How can an antibody grip a surface where exposed loop backbone, which needs hydrogen-bond partners, lies among greasy patches and charged side chains? This site on a Kribbella polyketide cyclase/dehydrase/lipid transport protein poses that problem. All structures and binding effects here come from computer prediction, not laboratory measurement.

Target: MAVADVSFARVVPFLTAERAAVVLGVDQANPAGVVVEADPGHRTVGMHGQYWYRGDYSFAEHPGGTLVTYRITNISGQPDALIKVWQRKVLRRQQQDVEAFAAALPEPNQLGWSVR

Starting antibody Fv: VH: QVQLVQSGGEVKKPGASVKVSCKASGYGFIMVSISWVRQAPGQGLEWMGWILPHNGETNYEQKFQGRVTMTTDTSTGTAYMELRSLTSDDTAVYYCARSQVTYDPPGPIFILYVWGQGTTVTVSS VL: DIQLTQSPDSLAVSLGERATINCKSSQSLYDPFPKKNFLAWYQQKPGQPPKLLIYWASDRYSGVPDRFSGSGSGTDFTLTISSLQAEDVAVYYCQQYYTESLTFGGGTKVDIK

A model of the two together, with the target as the first chain:
Amino acid sequence: MAVADVSFARVVPFLTAERAAVVLGVDQANPAGVVVEADPGHRTVGMHGQYWYRGDYSFAEHPGGTLVTYRITNISGQPDALIKVWQRKVLRRQQQDVEAFAAALPEPNQLGWSVR
Amino acid sequence: QVQLVQSGGEVKKPGASVKVSCKASGYGFIMVSISWVRQAPGQGLEWMGWILPHNGETNYEQKFQGRVTMTTDTSTGTAYMELRSLTSDDTAVYYCARSQVTYDPPGPIFILYVWGQGTTVTVSS
Amino acid sequence: DIQLTQSPDSLAVSLGERATINCKSSQSLYDPFPKKNFLAWYQQKPGQPPKLLIYWASDRYSGVPDRFSGSGSGTDFTLTISSLQAEDVAVYYCQQYYTESLTFGGGTKVDIK
């Protein structure tokens, strides 16, 4: 998890698939088939690939701004043992990914995302 | 629409270094990889390496190991490639190219679907 | 490293006729989990950067005309232009992304006869 230097109240109205895709760098022309989704009611934005990977960012109030949590789920319907090498690589990066996302939230104009 | 805009062409002497920039517009750098590919006059495409901007991880082609450094500035959405100890064999057009990072499967997929316009580097005595 | 060998080095084809470009890999590019071949094709016109045409050996990228098709599996791949147009004069490259060390084929120049 990581703390973004932006208030929760300012983040919540902008939790949309379109804005999350811009921050993450997932454009609609990508050939990898990565899809970005939002669930404002659960204060999450997430992405998934076509086979096993789903990642979800969750947001909560924090004294330093907004707490960002990142959860990774296997959606393939296959046992984790069949995808174990790929899961381990993603889990190694998980903390770096959440830190990068949290760091991007205060500077949306450089990335084409505005909290206004 | 993602665009990659590269720095202008350069003329260098043997033994010098060059640093080429590649600025992304429209989208952030978290789930992205940037490859650098060069093309000598009249020759084919030569992959030099890639960088994952979110953590700075790099993978260089063995031929360039020790001479190349790839970096990013995530606050400006800019990737850099520095090539040192230039010789006339390094005269080429240098491209940056973007791939979408997905962990699905079998990890990052390096399909180069957006390319910069290219930067001509000429190395002459 | 995986070597990709393209053939022919160049070809001339009459307008409206079929052009066929081959790419051979030094090892299989097929992975049975995704059931995919890790091969892409690019078009490069004079003075321009390459453009993606085909990925996963046979999937056409957005905006690529239907006359471009990719086929093959394992080590042998083909790019076909079913009815050559004037704007298809270019150099075509295959590229593997099976490993993290990417490689390109040597290129095939396509001209009008």
């Amino acid at each position: 998890m990581a703390v973004a230097d932006v208030s929760f109240a300012r983040v919540v109205p902008f939790l949309t698939a379109e804005r999350a895709a811009v921050v993450l760098g997932v454009d609609q022309a990508n050939p990898a088939g990565v899809v970005v989704e939002a669930d404002p009611g659960h204060r999450t934005v997430g992405m998934h690939g076509q086979y096993w990977y789903r990642g979800d960012y969750s947001f909560a109030e924090h004294p330093g701004g907004t707490l960002v949590t990142y959860r990774i789920t296997n959606i393939s319907g296959q046992p984790d043992a069949l995808i174990k090498v790929w899961q381990r690589k993603v889990l190694r990066r998980q903390q770096q990914d959440v830190e990068a996302f949290a760091a991007a939230l205060p500077e949306p104009n450089q990335l084409g995302w505005s909290v206004r | 629409q993602v665009q990659l805009v590269q720095s202008g062409g350069e003329v260098k002497k043997p033994g010098a270094s060059v640093k080429v920039s590649c600025k992304a517009s429209g989208y952030g750098f978290i789930m992205v990889s940037i490859s650098w590919v060069r093309q000598a006059p009249g020759q084919g495409l030569e992959w030099m390496g890639w960088i994952l901007p979110h953590n700075g991880e790099t993978n260089y082609e063995q031929k360039f190991q020790g001479r190349v450094t790839m970096t990013t500035d995530t606050s400006t959405g800019t990737a850099y490639m520095e090539l040192r100890s230039l010789t006339s064999d390094d005269t080429a057009v240098y491209y940056c190219a973007r791939s979408q990072v997905t962990y699905d499967p079998p990890g990052p997929i390096f399909i180069l679907y957006v390319w910069g316009q290219g930067t001509t580097v000429t190395v002459s005595s | 490293d995986i070597q990709l060998t393209q053939s022919p080095d160049s070809l001339a084809v009459s307008l409206g006729e079929r052009a066929t470009i081959n790419c051979k890999s030094s090892q299989s590019l097929y992975d049975p989990f995704p059931k995919k071949n890790f091969l892409a094709w690019y078009q490069q016109k004079p003075g321009q950067p390459p453009k993606l045409l085909i990925y996963w050996a046979s999937d056409r990228y957005s905006g690529v005309p239907d006359r471009f098709s990719g086929s093959g599996s394992g080590t042998d791949f083909t790019l076909t232009i079913s009815s050559l147009q004037a704007e298809d004069v270019a150099v075509y490259y295959c590229q593997q992304y099976y490993t993290e060390s990417l490689t390109f084929g040597g290129g095939t120049k396509v001209d009008i006869k």

Numbering runs sequentially along each chain. Each mutant is compared with the parent sequence, the best design so far.

## Mutant 1

What does heavy-chain Ile30Val/Leu52Pro/Tyr113Lys do? Ile30 in CDR-H1 nestles among target Val23, Leu24, Ala100 and Phe101. Leu52 in CDR-H2 grazes target Arg93, and Tyr113 in CDR-H3 hydrogen-bonds to target Asp27.

Prediction: The combination is very damaging. The antibody shifts, Val30 keeps only target Ala100, and Lys113 merely brushes target Asn30. Losing hydrophobic contact and backbone bonds to target Leu24 probably contributes.

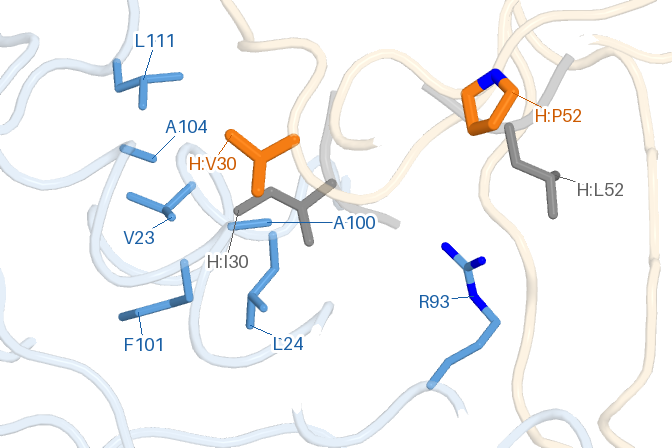
Heavy-chain Ile30Val/Leu52Pro near target Leu24, Arg93 and Ala100, with old side chains gray, new ones orange and target residues blue. Each close-up shows one of several predicted models, with close polar atoms joined by dashes; the text goes by what most predictions agree on, which may be fewer bonds.

## Mutant 2

How does heavy-chain Thr102Asn fare with light-chain Ser101Leu? Thr102 in CDR-H3 touches target Ala32; Ser101 in CDR-L3 has no lasting target contact.

Prediction: The pair is harmless, but brings no gain and is not kept. Asn102 adds a hydrogen bond to target Ala32's backbone and reaches target Val34, apparently to little effect.

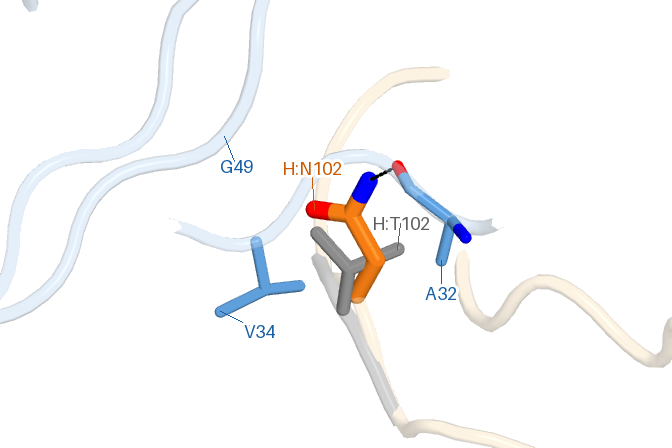
Heavy-chain Thr102Asn with target Ala32, Val34 and Gly49.

## Mutant 3

What follows from heavy-chain Tyr103Arg/Pro108Ser/Ile111Arg in CDR-H3? Tyr103 lies against target Tyr53, Val90 and Arg93 and hydrogen-bonds to target Asp97. Ile111 touches target Pro31, while Pro108 has no partner.

Prediction: These mutations are harmful, although Arg103 forms a salt bridge with target Asp97. Arg111 trades target Pro31 for Ala32. Placing charges against nonpolar surfaces may cost more than the bridge repays.

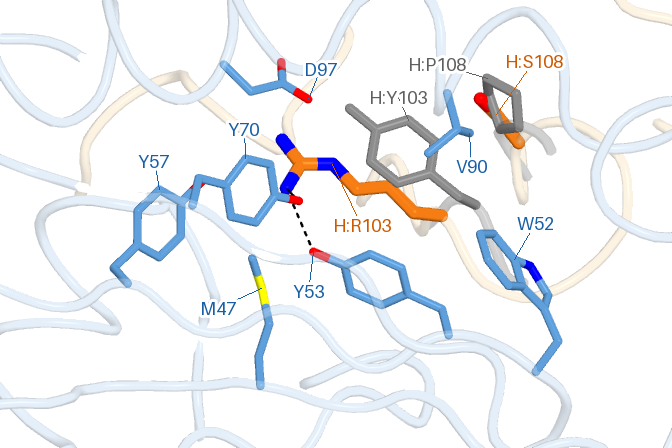
Heavy-chain Tyr103Arg/Pro108Ser with target Tyr53, Val90 and Asp97.

## Mutant 4

What about heavy-chain Arg98Ile/Pro105Arg with light-chain Phe33Leu? Arg98 in CDR-H3 bonds to target Asp27 and the Gly25 backbone. Pro105 and CDR-L1's Phe33 both meet target Tyr51 and Trp86.

Prediction: The set is damaging. Ile98 loses contact, Arg105 retains only target Trp86, and Leu33 just skims target Tyr51. Either the polar or the aromatic losses could be responsible.

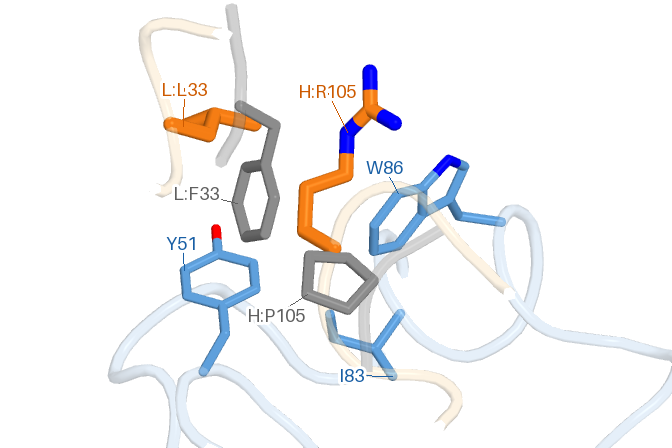
Heavy-chain Pro105Arg and light-chain Phe33Leu with target Tyr51, Ile83 and Trp86.

## Mutant 5

What happens when heavy-chain Leu52Phe/Thr102Asn/Tyr103Phe joins light-chain Phe33Leu? Leu52 grazes target Arg93, Thr102 touches target Ala32, Tyr103 bonds to target Asp97, and Phe33 covers target Tyr51, Ile83 and Trp86.

Prediction: This mutant is advantageous and becomes the parent sequence. Phe103 gives up the bond to target Asp97 but adds contact with target Trp52. Asn102 bonds to target Ala32's backbone, and Leu33 keeps both aromatic partners. The pocket may prefer a plain ring, though no mutation can take sole credit.

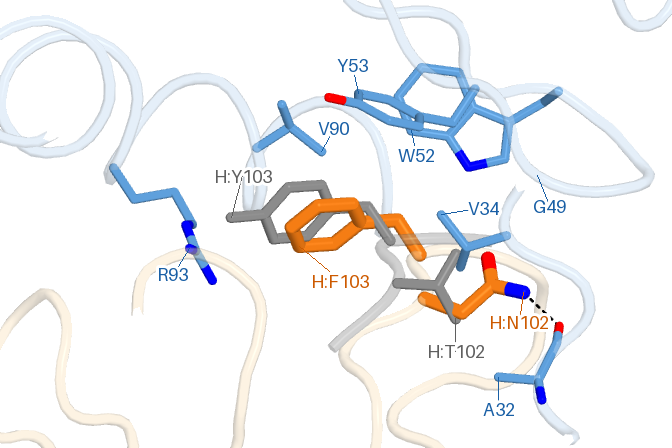
Heavy-chain Thr102Asn/Tyr103Phe with target Ala32, Trp52, Tyr53 and Val90.

## Mutant 6

How does heavy-chain Met31Ile/Phe103Met/Tyr113Gly compare? Met31 in CDR-H1 contacts target Leu24, Val26 and Met47. Phe103 sits between target Tyr53 and Val90, and Tyr113 lines the target loop from Asp27 to Pro31.

Prediction: The effect is severely harmful. The antibody repositions, Gly113 touches nothing, Ile31 loses target Val26, and Met103 loses its close fit against target Trp52 and Arg93. Removing both rings probably leaves gaps.

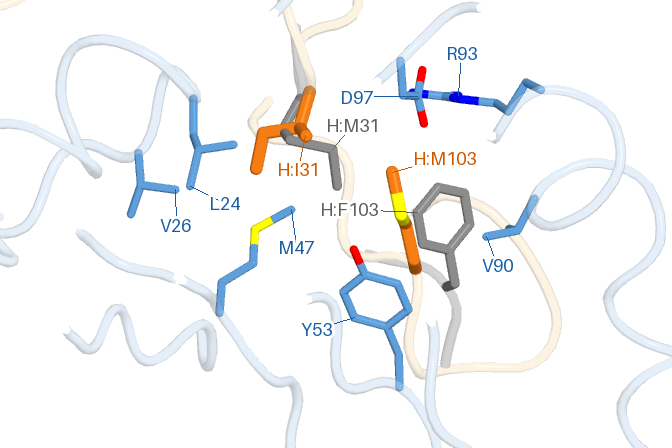
Heavy-chain Met31Ile/Phe103Met with target Leu24, Met47, Tyr53 and Val90.

## Mutant 7

What does heavy-chain Phe103Asp/Asp104Gly/Pro105Phe do to CDR-H3? Phe103 reaches target Val90 and Arg93, Asp104 bonds to the backbone of target Gln50 and Tyr51, and Pro105 meets target Tyr51 and Trp86.

Prediction: It is damaging. Asp103 takes over the backbone bonds but abandons target Val90 and Arg93, while Phe105 keeps proline's partners. The vacated pocket is a likely cost.

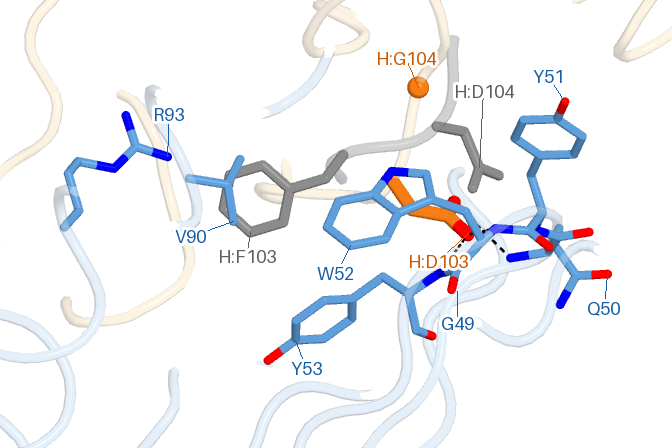
Heavy-chain Phe103Asp/Asp104Gly with target Gln50, Tyr51, Trp52 and Val90.

## Mutant 8

What comes of heavy-chain Val32Leu/Arg98Leu? Val32 in CDR-H1 touches target Gly25; Arg98 bonds to that glycine's backbone and pairs with target Asp27.

Prediction: The pair is tolerated, and the parent sequence stays. Leu32 still touches target Gly25, but Leu98 loses both interactions. The salt bridge seems dispensable here, perhaps because it barely repays the cost of shedding water.

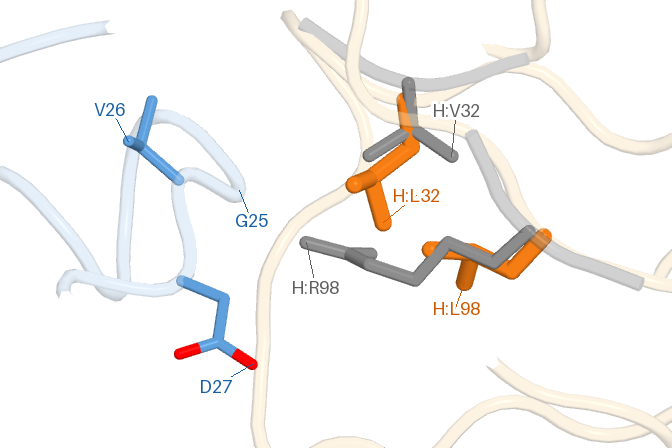
Heavy-chain Val32Leu/Arg98Leu with target Gly25, Val26 and Asp27.

## Mutant 9

How do heavy-chain Tyr27Glu and light-chain Phe38Tyr fare? Tyr27 in CDR-H1 spreads over target Ala21, Val22 and Gly25 through Asp27. Phe38 in CDR-L1 has no stable target contact.

Prediction: Together they are helpful, and both carry forward. Glu27 keeps only target Val22, Tyr38 stays off the target, and heavy-chain Pro106 gains a backbone bond to target Lys89. These contacts do not clearly explain the gain.

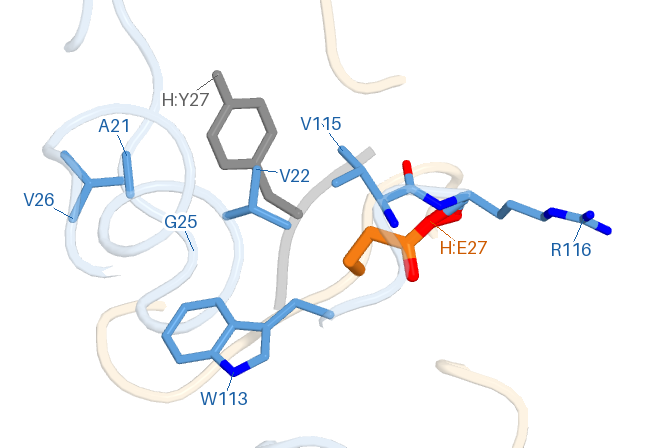
Heavy-chain Tyr27Glu with target Ala21, Val22, Gly25 and Val26.

## Mutant 10

What about heavy-chain Gln100Met/Asp104His/Ile111Phe in CDR-H3? Gln100 hydrogen-bonds to the target backbone at Gly25 and Asp27, as Asp104 does from target Gln50 through Tyr53. Ile111 rests on target Pro31.

Prediction: This set is highly damaging. The antibody cannot be placed reliably, so its new contacts are unknown. Disrupting both backbone-binding side chains is a plausible cause.

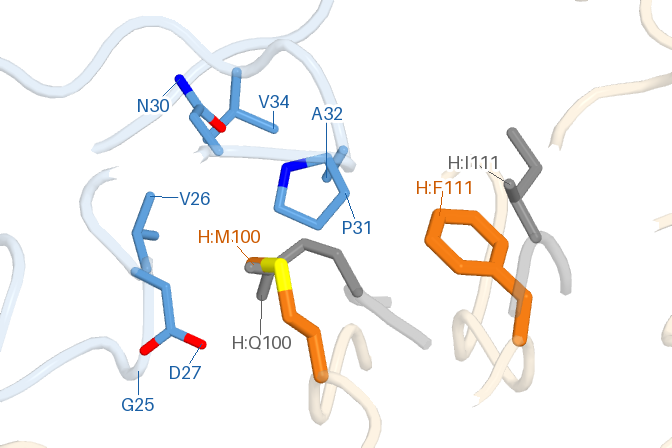
Heavy-chain Gln100Met/Ile111Phe with target Gly25, Asp27 and Pro31.

## Mutant 11

What does heavy-chain His54Asn/Gln100Arg change? His54 in CDR-H2 hydrogen-bonds to target Arg93 and Asp97. Besides bonding to backbone, Gln100 fits among target Val26, Asn30, Ala32 and Val34.

Prediction: The mutations are very harmful. Asn54 keeps its bond to target Asp97, but Arg100 loses the backbone bonds and touches only target Val26. Arginine may be too long for this loop.

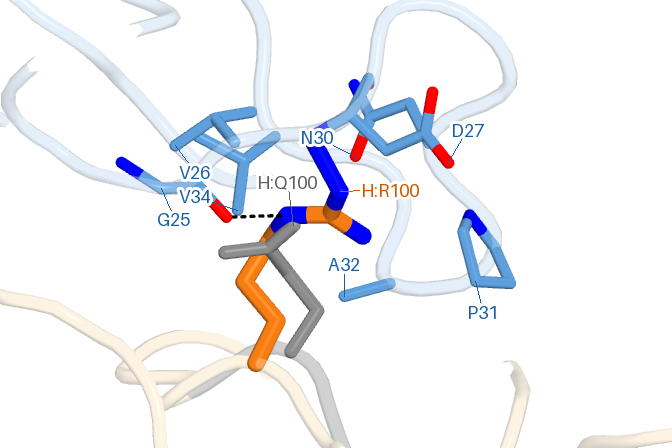
Heavy-chain Gln100Arg with target Gly25, Val26, Asp27 and Val34.

## Mutant 12

How does heavy-chain His54Phe/Phe103Thr combine with light-chain Leu33Phe/Tyr61Met? His54 bonds to target Arg93 and Asp97, and Phe103 fills the pocket by target Tyr53. Leu33 touches target Trp86, and Tyr61 in CDR-L2 touches target Pro31.

Prediction: The result is strongly damaging. Phe54 lacks histidine's hydrogen bonds, and Thr103 keeps its backbone bond but otherwise reaches only target Val90. Phe33 gains contacts and Met61 keeps its partner, suggesting that the heavy-chain losses dominate.

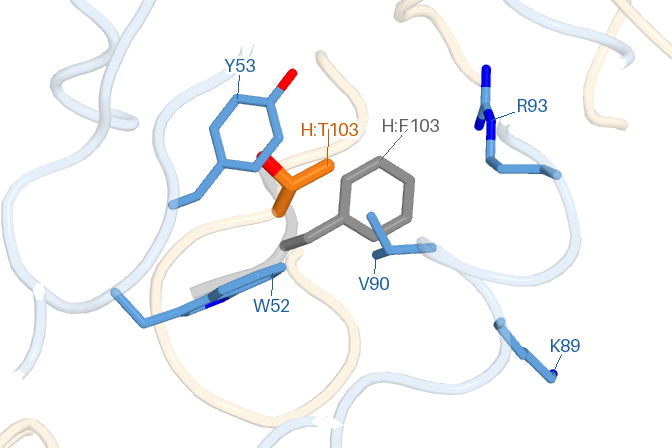
Heavy-chain Phe103Thr with target Trp52, Tyr53, Val90 and Arg93.

## Mutant 13

What happens with heavy-chain Pro53Met/Phe110Leu and light-chain Ser101Leu? The old residues, in CDR-H2, CDR-H3 and CDR-L3 respectively, make no persistent target contact.

Prediction: The trio is advantageous and is kept. The new residues also stay off the target, so contacts offer no explanation. An effect on loop shape is possible.

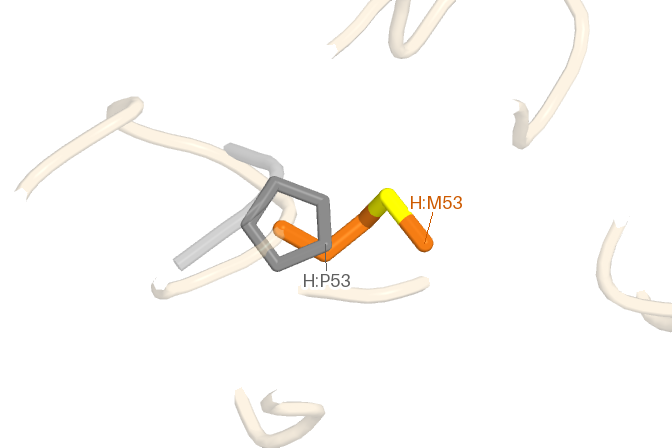
Heavy-chain Pro53Met, with no target residue near enough to draw.

## Mutant 14

What follows from heavy-chain Phe52Met/Asn102Leu? Phe52 now leans on target Arg93, while Asn102 bonds to target Ala32's backbone and touches target Val34.

Prediction: The pair is harmful. Met52 retains target Arg93, and Leu102 trades the hydrogen bond for contact with target Tyr53. Heavy-chain Ile30 also loses target Arg93 and Asp97. Since threonine at 102 does about as well without that hydrogen bond, leucine's greasy bulk or these wider changes may matter more.

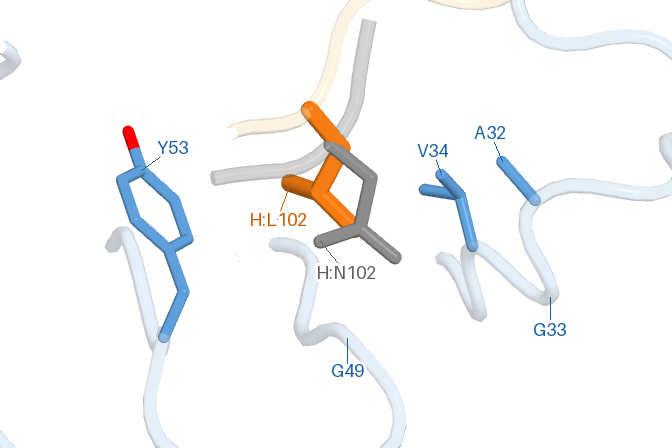
Heavy-chain Asn102Leu with target Ala32, Val34 and Tyr53.

## What the predictions favor

Mutant 13 is the best overall and is predicted to bind far better than the start. It carries heavy-chain Tyr27Glu/Leu52Phe/Pro53Met/Thr102Asn/Tyr103Phe/Phe110Leu and light-chain Phe33Leu/Phe38Tyr/Ser101Leu. Its modelled complex includes salt bridges from heavy-chain Glu27 to target Arg19 and from light-chain Glu100 to target Lys89.

Final sequence: VH: QVQLVQSGGEVKKPGASVKVSCKASGEGFIMVSISWVRQAPGQGLEWMGWIFMHNGETNYEQKFQGRVTMTTDTSTGTAYMELRSLTSDDTAVYYCARSQVNFDPPGPILILYVWGQGTTVTVSS VL: DIQLTQSPDSLAVSLGERATINCKSSQSLYDPLPKKNYLAWYQQKPGQPPKLLIYWASDRYSGVPDRFSGSGSGTDFTLTISSLQAEDVAVYYCQQYYTELLTFGGGTKVDIK

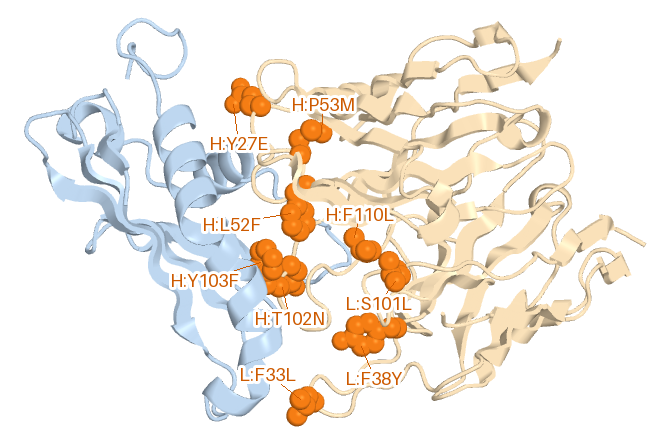
The final complex, with the target pale blue, the binder pale orange and side chains that differ from the start as orange spheres.

Because the mutations come in groups, preferences at single positions are inferences. The predictions favor an interface carried by the heavy chain: hydrophobic Ile30 and Met31 around target Leu24, aromatic Phe103 between target Tyr53 and Val90, and Ile111 and Tyr113 against target Pro31. They also favor well-fitted polar groups, with Gln100 and Asp104 bonding to target loop backbone and His54 to target Asp97. The salt bridge from heavy-chain Arg98 appears optional.

The changes to avoid in the heavy chain appear to be removing the rings at 103 and 113, placing positive charges at 100, 103, 105, 111 or 113, and replacing the backbone-binding side chains at 100 and 104.